# Side-chain replacements in a minibinder for a DUF4177 protein

The target is a DUF4177 domain-containing protein from a Flavobacteriales bacterium.

Target sequence: MKKLLFLLFIALGPMVSAQTLHDFATVEFSPAIRKLGVFSSAMPSKVVDLKVVHMDKSQMDILSFFQEVQDMEKLGWEVTSQDVVSLDKGVHMYVWSMRKPKP

Starting minibinder sequence: MKSRNRIMLFFFRVGGNKVRVQIFQYNPESNEVEQVKADKAGVYDVNDEEAYEEVLSILEEFQKEFGISEKVFRQYEEQLKKFWDYYRKQ

Structure prediction before any mutation:
């Protein structure tokens, strides 16, 4: 009797677990070509041409990227991974994944 | 609740097997980006294993100083390896 009830409770535990659904987004940043992209099925996707603010192009482009991520975090998005993809001619694309719990 | 101090590694070739490594830090409270460890950032030979270890040690110092979680640190370490391998193949 006690062993059967224990096994039943173990078997029922996973069945009552809540699953959190999320929306997903990717923020893509390519400083060498001055592109910033936000792609998501939960919000309009956009691609922004970044302006040159300083002759040191790497520093200027980086602020715009971090500001976009922070703005999304203020809307409830969370960074889940920080990746980079290298392309030809020294072009690197930072690809950050973000998620937001569904209501 | 959010990560407070994030970094971005930036690499570009300066000639031959040499790359310049820059580490930028974003401060979400001030909304500013600054180059950090600039006295240790510089030009590295991607064929020099000691140079790789030196850049990795800079990241490890950063991890300790700012309490960066192991999960986030591994993402930065993976980026370092990807950049290093990319420039070694050129």
């Amino acid at each position: 009797m006690k062993k059967l009830l224990f096994l039943l409770f173990i078997a029922l535990g996973p069945m009552v677990s809540a699953q959190t659904l999320h929306d997903f987004a990717t923020v893509e940043f390519s400083p060498a070509i001055r592109k910033l992209g936000v792609f998501s099925s939960a919000m309009p996707s956009k691609v922004v041409d970044l302006k040159v603010v300083h002759m040191d192009k790497s520093q200027m482009d980086i602020l715009s990227f971090f500001q976009e991520v922070q703005d999304m975090e203020k809307l409830g998005w969370e960074v889940t991974s920080q990746d980079v993809v290298s392309l030809d001619k020294g072009v690197h694309m930072y690809v950050w994944s973000m998620r937001k719990p569904k209501p | 609740m959010k990560s407070r101090n994030r970094i971005m590694l930036f690499f570009f070739r300066v000639g031959g097997n040499k790359v310049r490594v820059q580490i930028f830090q974003y401060n979400p409270e001030s909304n500013e980006v600054e180059q950090v460890k600039a006295d240790k950032a510089g030009v590295y030979d991607v064929n020099d294993e000691e140079a790789y270890e030196e850049v990795l040690s800079i990241l490890e110092e950063f991890q300790k100083e700012f309490g960066i979680s192991e999960k986030v640190f591994r993402q930065y370490e993976e980026q370092l390896k990807k950049f290093w391998d990319y420039y070694r193949k050129q």

All structures here are computed, and every statement about binding is inferred from them rather than measured.

Mutant 1. The starting design, our first template, receives Q22L and F83Y and is predicted to bind more weakly. In the binder's second helix, F83 packs against target V84, H92 and Y94. Tyrosine keeps the first two contacts but trades packing on Y94 for a hydrogen bond, possibly a poor exchange. Binder position 22 only grazes the target before and after, though its share of the loss is unknown.

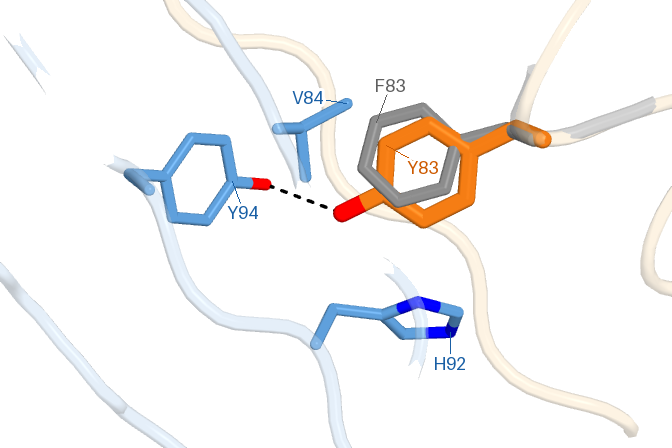
F83Y beside target V84, H92 and Y94, with the old side chain gray, the new one orange and target residues blue. Throughout, dashed lines are the polar contacts of just the one model drawn; some don't hold up in repeat predictions, and the text doesn't count them.

Mutant 2. With M8F and Y76F, predicted affinity falls sharply, and no reliable complex emerges. M8, on the binder's first strand, nestles among target F29, I62, F65, F66 and Y94, where a rigid ring may fit less well than flexible methionine. Phenylalanine at binder position 76 also lacks the hydroxyl available for hydrogen bonding to target Q82. Either replacement could be responsible.

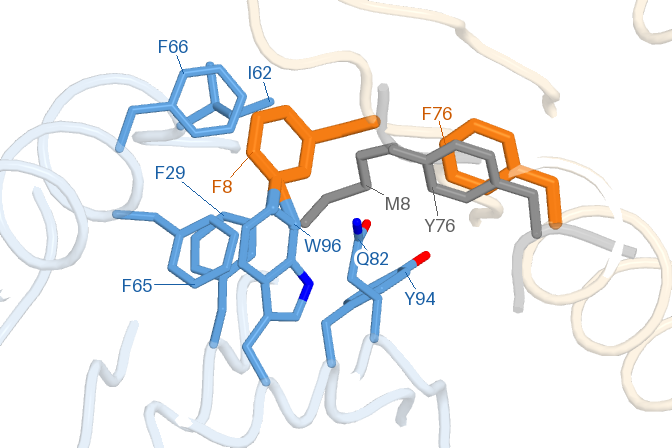
M8F and Y76F with target F29, I62, F65, F66, Q82, Y94 and W96.

Mutant 3. Y26H with Y86Q gives a far poorer predicted binder, whose position on the target is uncertain. Binder Y26, on the second strand, lies against target helix residues L63, F66 and Q70 and hydrogen bonds to Q70. Binder Y86, in the second helix, packs on target S86, G90 and H92 and bonds to the backbone of L87 and G90. Smaller polar residues probably cover both surfaces less well.

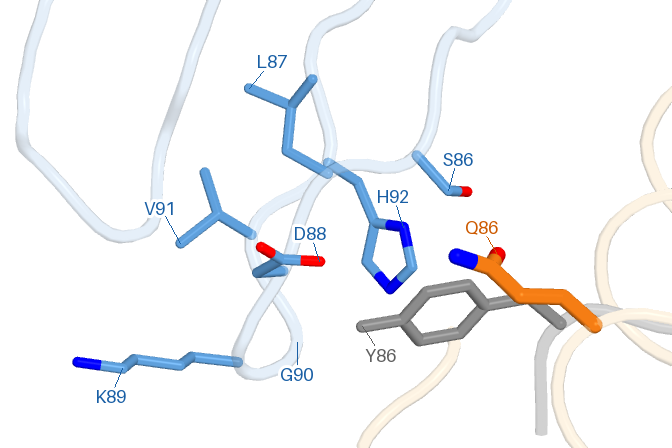
Y86Q laid onto the template's pose, beside target S86 through H92.

Mutant 4. The pair N31Y and Y76R comes out far behind in the prediction. In the template, N31 on the binder's third strand hydrogen bonds to target Q67, and binder Y76 both packs on and bonds to target Q82. Added bulk at one site or charge at the other may disrupt these pairings, but there is no trustworthy pose to inspect.

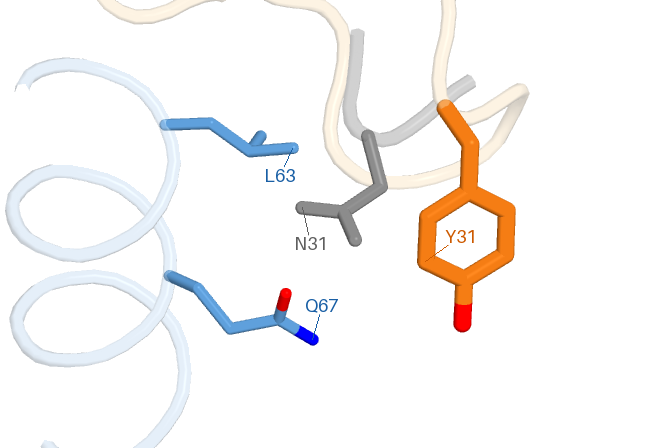
N31Y laid onto the template's pose, near target L63 and Q67.

Mutant 5. Q22R and V33I leave predicted affinity about the same. On the binder's third strand, V33 packs against target I62 and L63. The larger isoleucine also reaches target Q59 and F66, with a backbone hydrogen bond to Q59, while binder R22 merely brushes target D56. Extra contacts do not guarantee a gain, and the template stays.

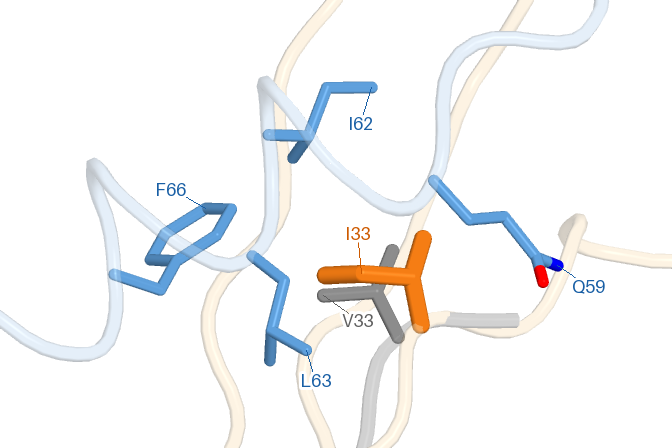
V33I among target Q59, I62, L63 and F66.

Mutant 6. Combining F11V with N31G is expected to reduce affinity greatly, and the binder cannot be placed with confidence. Binder F11 hardly meets target H92, so its direct contacts explain little. Glycine at binder position 31 removes the amide suited to bonding with target Q67 and may also loosen the backbone.

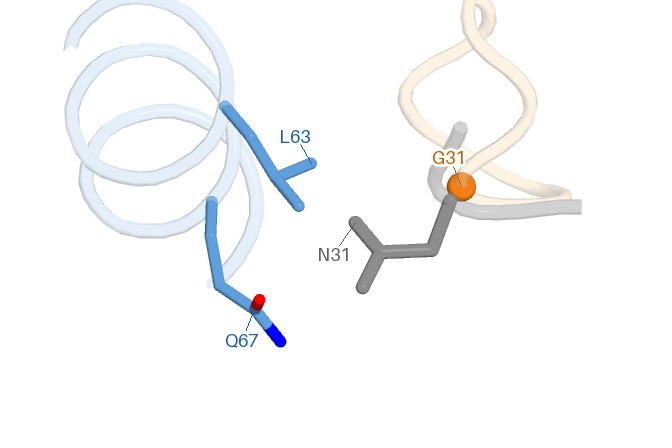
N31G laid onto the template's pose, near target L63 and Q67.

Mutant 7. Predicted affinity drops steeply with V33A and Y86F, leaving no dependable pose. Both replacements trim the binder. Alanine offers less hydrophobic surface to target I62 and L63, and phenylalanine lacks the hydroxyl that can bond to the target backbone at L87 and G90. We cannot tell which subtraction matters more.

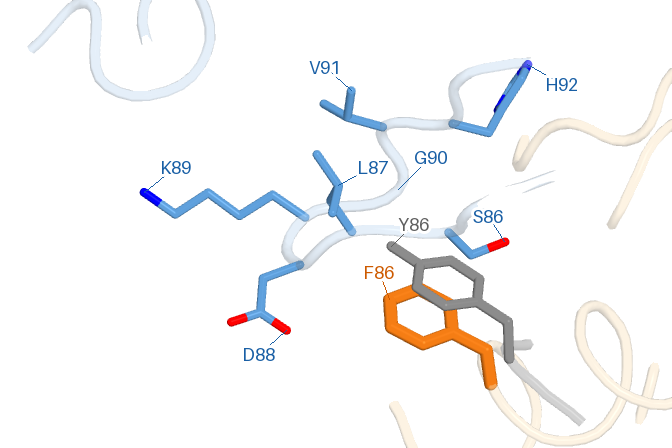
Y86F beside target S86 through H92.

Mutant 8. A binder carrying Y26E and Q75Y is predicted to bind far more weakly, and its placement is unresolved. Glutamate puts a charge where the binder's ring covered target L63 and F66, plausibly a costly mismatch. In the second helix, tyrosine replaces a glutamine that packed on target S81 and hydrogen bonded to the backbone of target Q82.

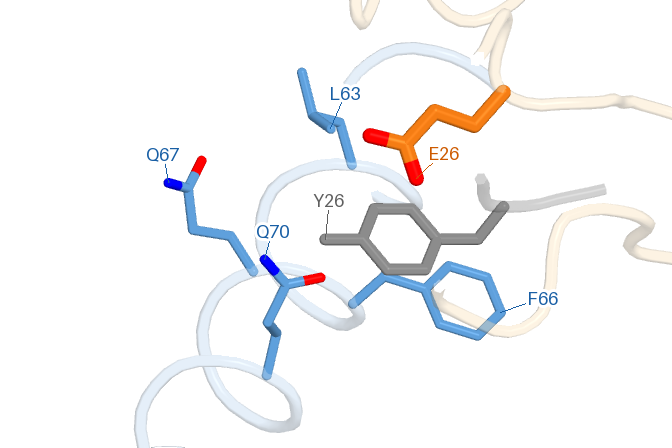
Y26E laid onto the template's pose, with target L63, F66, Q67 and Q70.

Mutant 9. F24L and E32R make a poorer predicted binder. F24, on the binder's second strand, packs against target Q59 and I62, whereas leucine only skims I62. Binder F10 picks up packing on I62, and binder R32 comes just within reach of target L63. The lost aromatic coverage is a reasonable, though unproven, explanation.

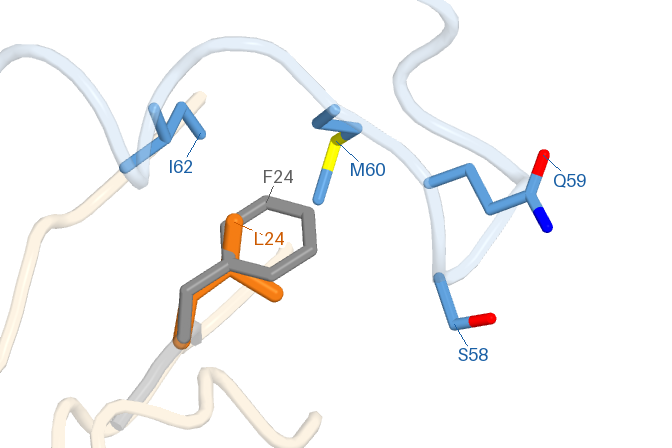
F24L near target S58, Q59, M60 and I62.

Mutant 10. With L9Q and F11I, the design falls far behind in the prediction and has no credible pose. Binder L9 hydrogen bonds to target Y94 through its backbone, which glutamine could also do, and binder F11 is marginal to the interface. The contacts do not explain this result; a disturbance of the binder's first strand is one possibility.

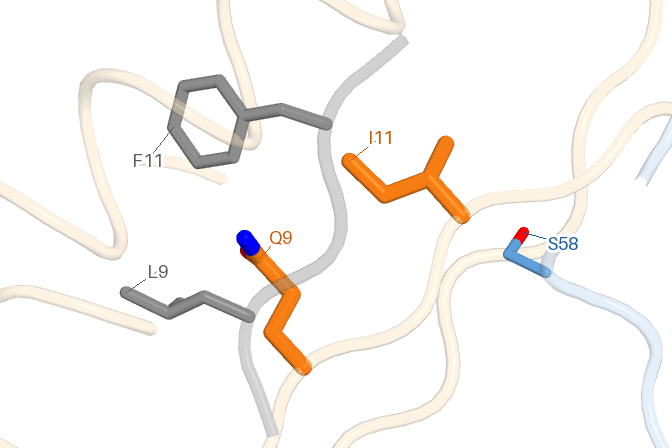
L9Q and F11I, with target S58.

Mutant 11. F24Y together with P28L is expected to reduce affinity severely, and the complex becomes uncertain. Tyrosine adds a hydroxyl to the binder ring that rests on target Q59 and I62, where it might lack room or a partner. Binder P28 scarcely contacts target Q70, but removing a proline could reshape its loop.

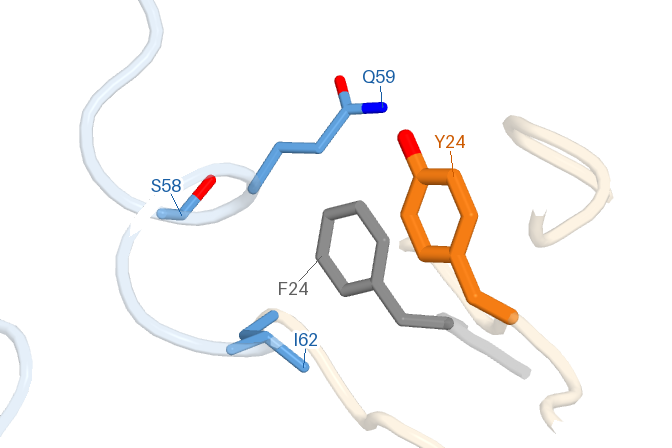
F24Y laid onto the template's pose, near target S58, Q59 and I62.

Mutant 12. I7Y and F11I yield a better predicted binder. Both first-strand positions remain peripheral, with 7 grazing target F66, Q82 and W96, and 11 grazing target H92. Binder V33 gains packing on target F66, while binder F83 loses it on target Y94, so the contacts offer no clear explanation. Since F11I is tolerated here, L9Q becomes the likelier culprit in mutant 10. Both replacements enter the template.

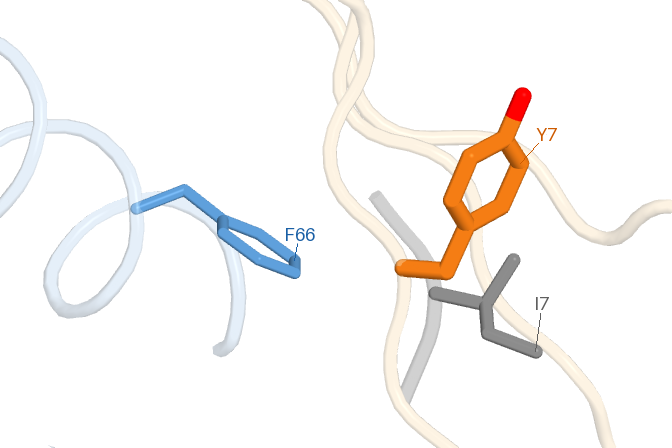
I7Y beside target F66.

Mutant 13. Adding L9I and Y26F to this template makes predicted affinity fall a long way. Locally little changes: binder I9 keeps the backbone bond to target Y94, and binder F26 still packs on target L63, F66 and Q70. However, the binder shifts, and its Q75, Y76 and Q79 all lose their hydrogen bonds to target Q82. New packing by binder F10 and a salt bridge from binder K71 to target D83 apparently fail to compensate.

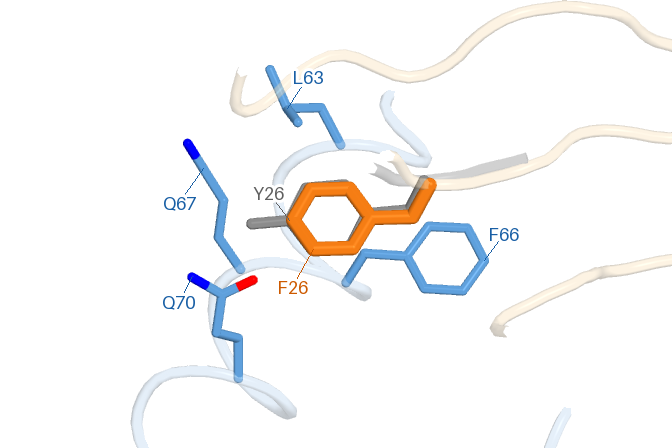
Y26F with target L63, F66, Q67 and Q70.

Mutant 14. The replacements S3K and Y86N come out behind in the prediction. At binder position 86, the short asparagine retains packing on target H92 but loses S86, G90 and the backbone bonds to L87 and G90. Meanwhile K3, in a binder loop, brings a positive charge near target K74. Lost reach and charge repulsion may both contribute.

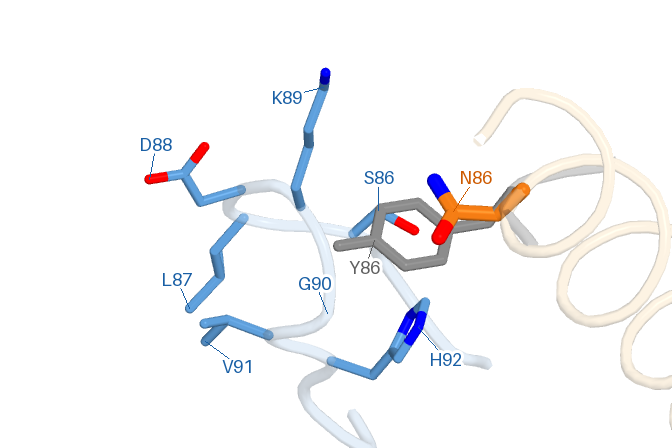
Y86N beside target S86 through H92.

Mutant 15. Y7D with L9A is predicted to bind much more weakly. The binder moves, and its residue 9 now packs on target F66 instead of bonding to Y94. Binder I11 gains hydrophobic contacts, but binder M8 loses target F29 and F65, and binder R6 loses target F66. Aspartate and alanine both favor strands less than the residues they replace, which may unsettle this one.

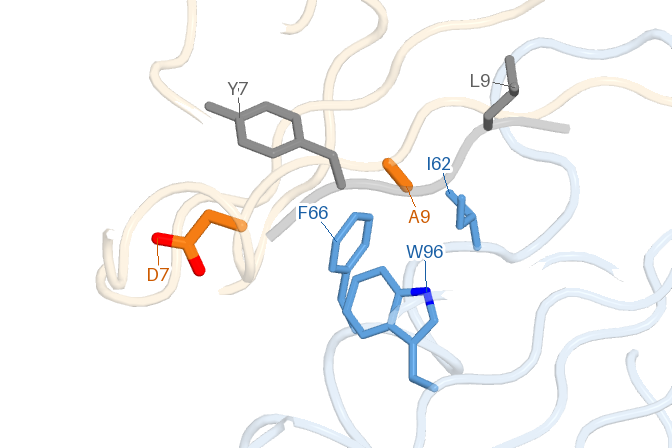
L9A and Y7D near target I62, F66 and W96, with the old binder laid onto the new pose.

Mutant 16. Predicted affinity rises with M8L and K89S. Leucine at binder position 8 keeps target F29, I62, F66 and Y94, giving up only F65, and binder Q79 gains packing on target D83. Leucine is hydrophobic like methionine but less flexible, and it may fit where the phenylalanine of mutant 2 was too bulky. Binder position 89 makes no lasting contact either way, although an indirect effect is possible. This mutant becomes the template.

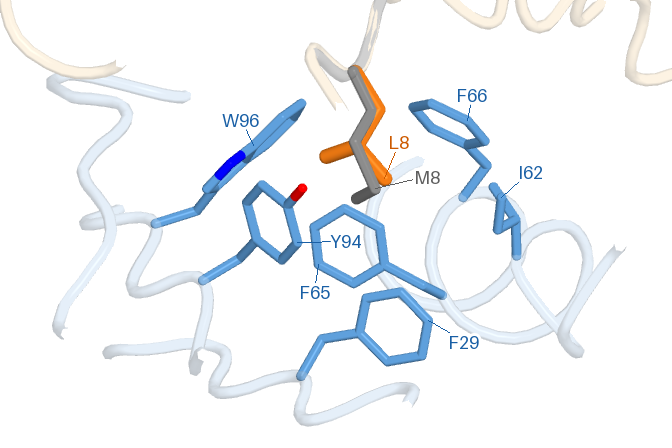
M8L among target F29, I62, F65, F66, Y94 and W96.

Mutant 17. Y26Q and K82M produce a much poorer predicted binder with no convincing pose. Glutamine removes the binder's ring from target L63, F66 and Q70. Methionine, in the binder's second helix, could preserve lysine's packing on target V84 but cannot form its salt bridge with target D83. Either loss could account for the result.

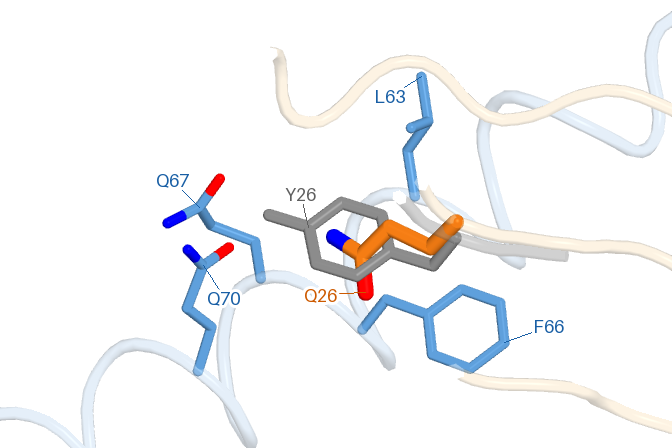
Y26Q with target L63, F66, Q67 and Q70.

Mutant 18. R6L and F10V are expected to enhance affinity. On the binder's first strand, R6 packs on target F66, V79 and W96 and forms a salt bridge with E73. Leucine instead packs on target F66 and V69, and binder L8 now reaches W96. Binder V10 only brushes target M60 and Y94, on which phenylalanine packed. A better hydrophobic fit may outweigh the lost contacts, but neither replacement is tested alone. Both are carried forward.

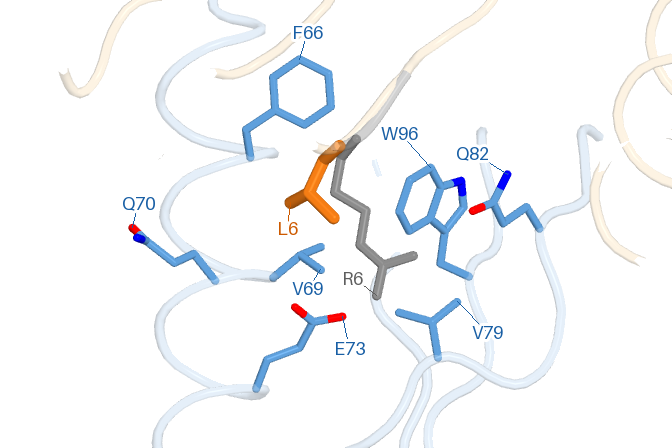
R6L with target F66, V69, Q70, E73, V79, Q82 and W96.

Mutant 19. F12E and Y26F come out roughly level in the prediction, so the template is retained. Binder E12 lightly touches target S58 and M60, where phenylalanine had no steady contact. Binder F26 loses the hydrogen bond to target Q70 but preserves the packing. The ring therefore seems more important than its hydroxyl, which casts suspicion on L9I in mutant 13, though the templates differ.

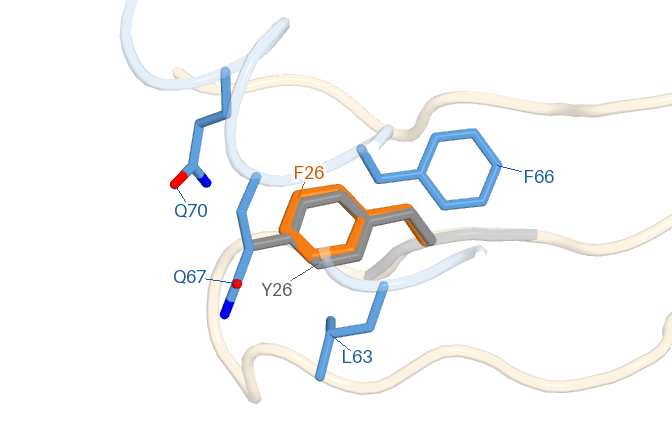
Y26F beside target L63, F66, Q67 and Q70.

The best design overall is mutant 18, which carries R6L, I7Y, M8L, F10V, F11I and K89S. It is predicted to bind far more tightly than the starting design, and its interface is modelled with confidence.

Final minibinder sequence: MKSRNLYLLVIFRVGGNKVRVQIFQYNPESNEVEQVKADKAGVYDVNDEEAYEEVLSILEEFQKEFGISEKVFRQYEEQLKKFWDYYRSQ

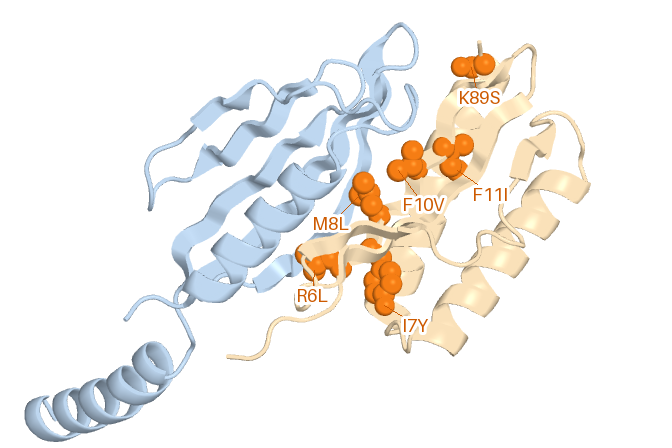
The final complex, with the target pale blue, the binder pale orange and side chains that differ from the start as orange spheres.

Against this target, the predictions favor aliphatic side chains on the binder's first strand, with leucines at 6 and 8 covering the patch formed by target F29, I62, F66, V69, Y94 and W96. Binder R4 supplies a salt bridge to target E73, and binder L9 bonds through its backbone to target Y94. Along the target helix, they favor phenylalanine at binder position 24, an aromatic ring at 26, asparagine at 31 facing Q67, and valine or isoleucine at 33.

The binder's second helix needs mixed chemistry in these models. Its Q75, Y76 and Q79 hydrogen bond to target Q82, its K82 pairs with target D83, and its F83, Y86 and Y87 gather around target H92, with Y86 also bonding to the nearby loop backbone.

The predictions discourage polar substitutes for the rings at binder positions 26 and 86, a bulky ring at 8, a positive charge near target K74, and the tested replacements of binder L9, F24, N31 and Y76. Because every mutant pairs two replacements, each of these preferences remains an inference.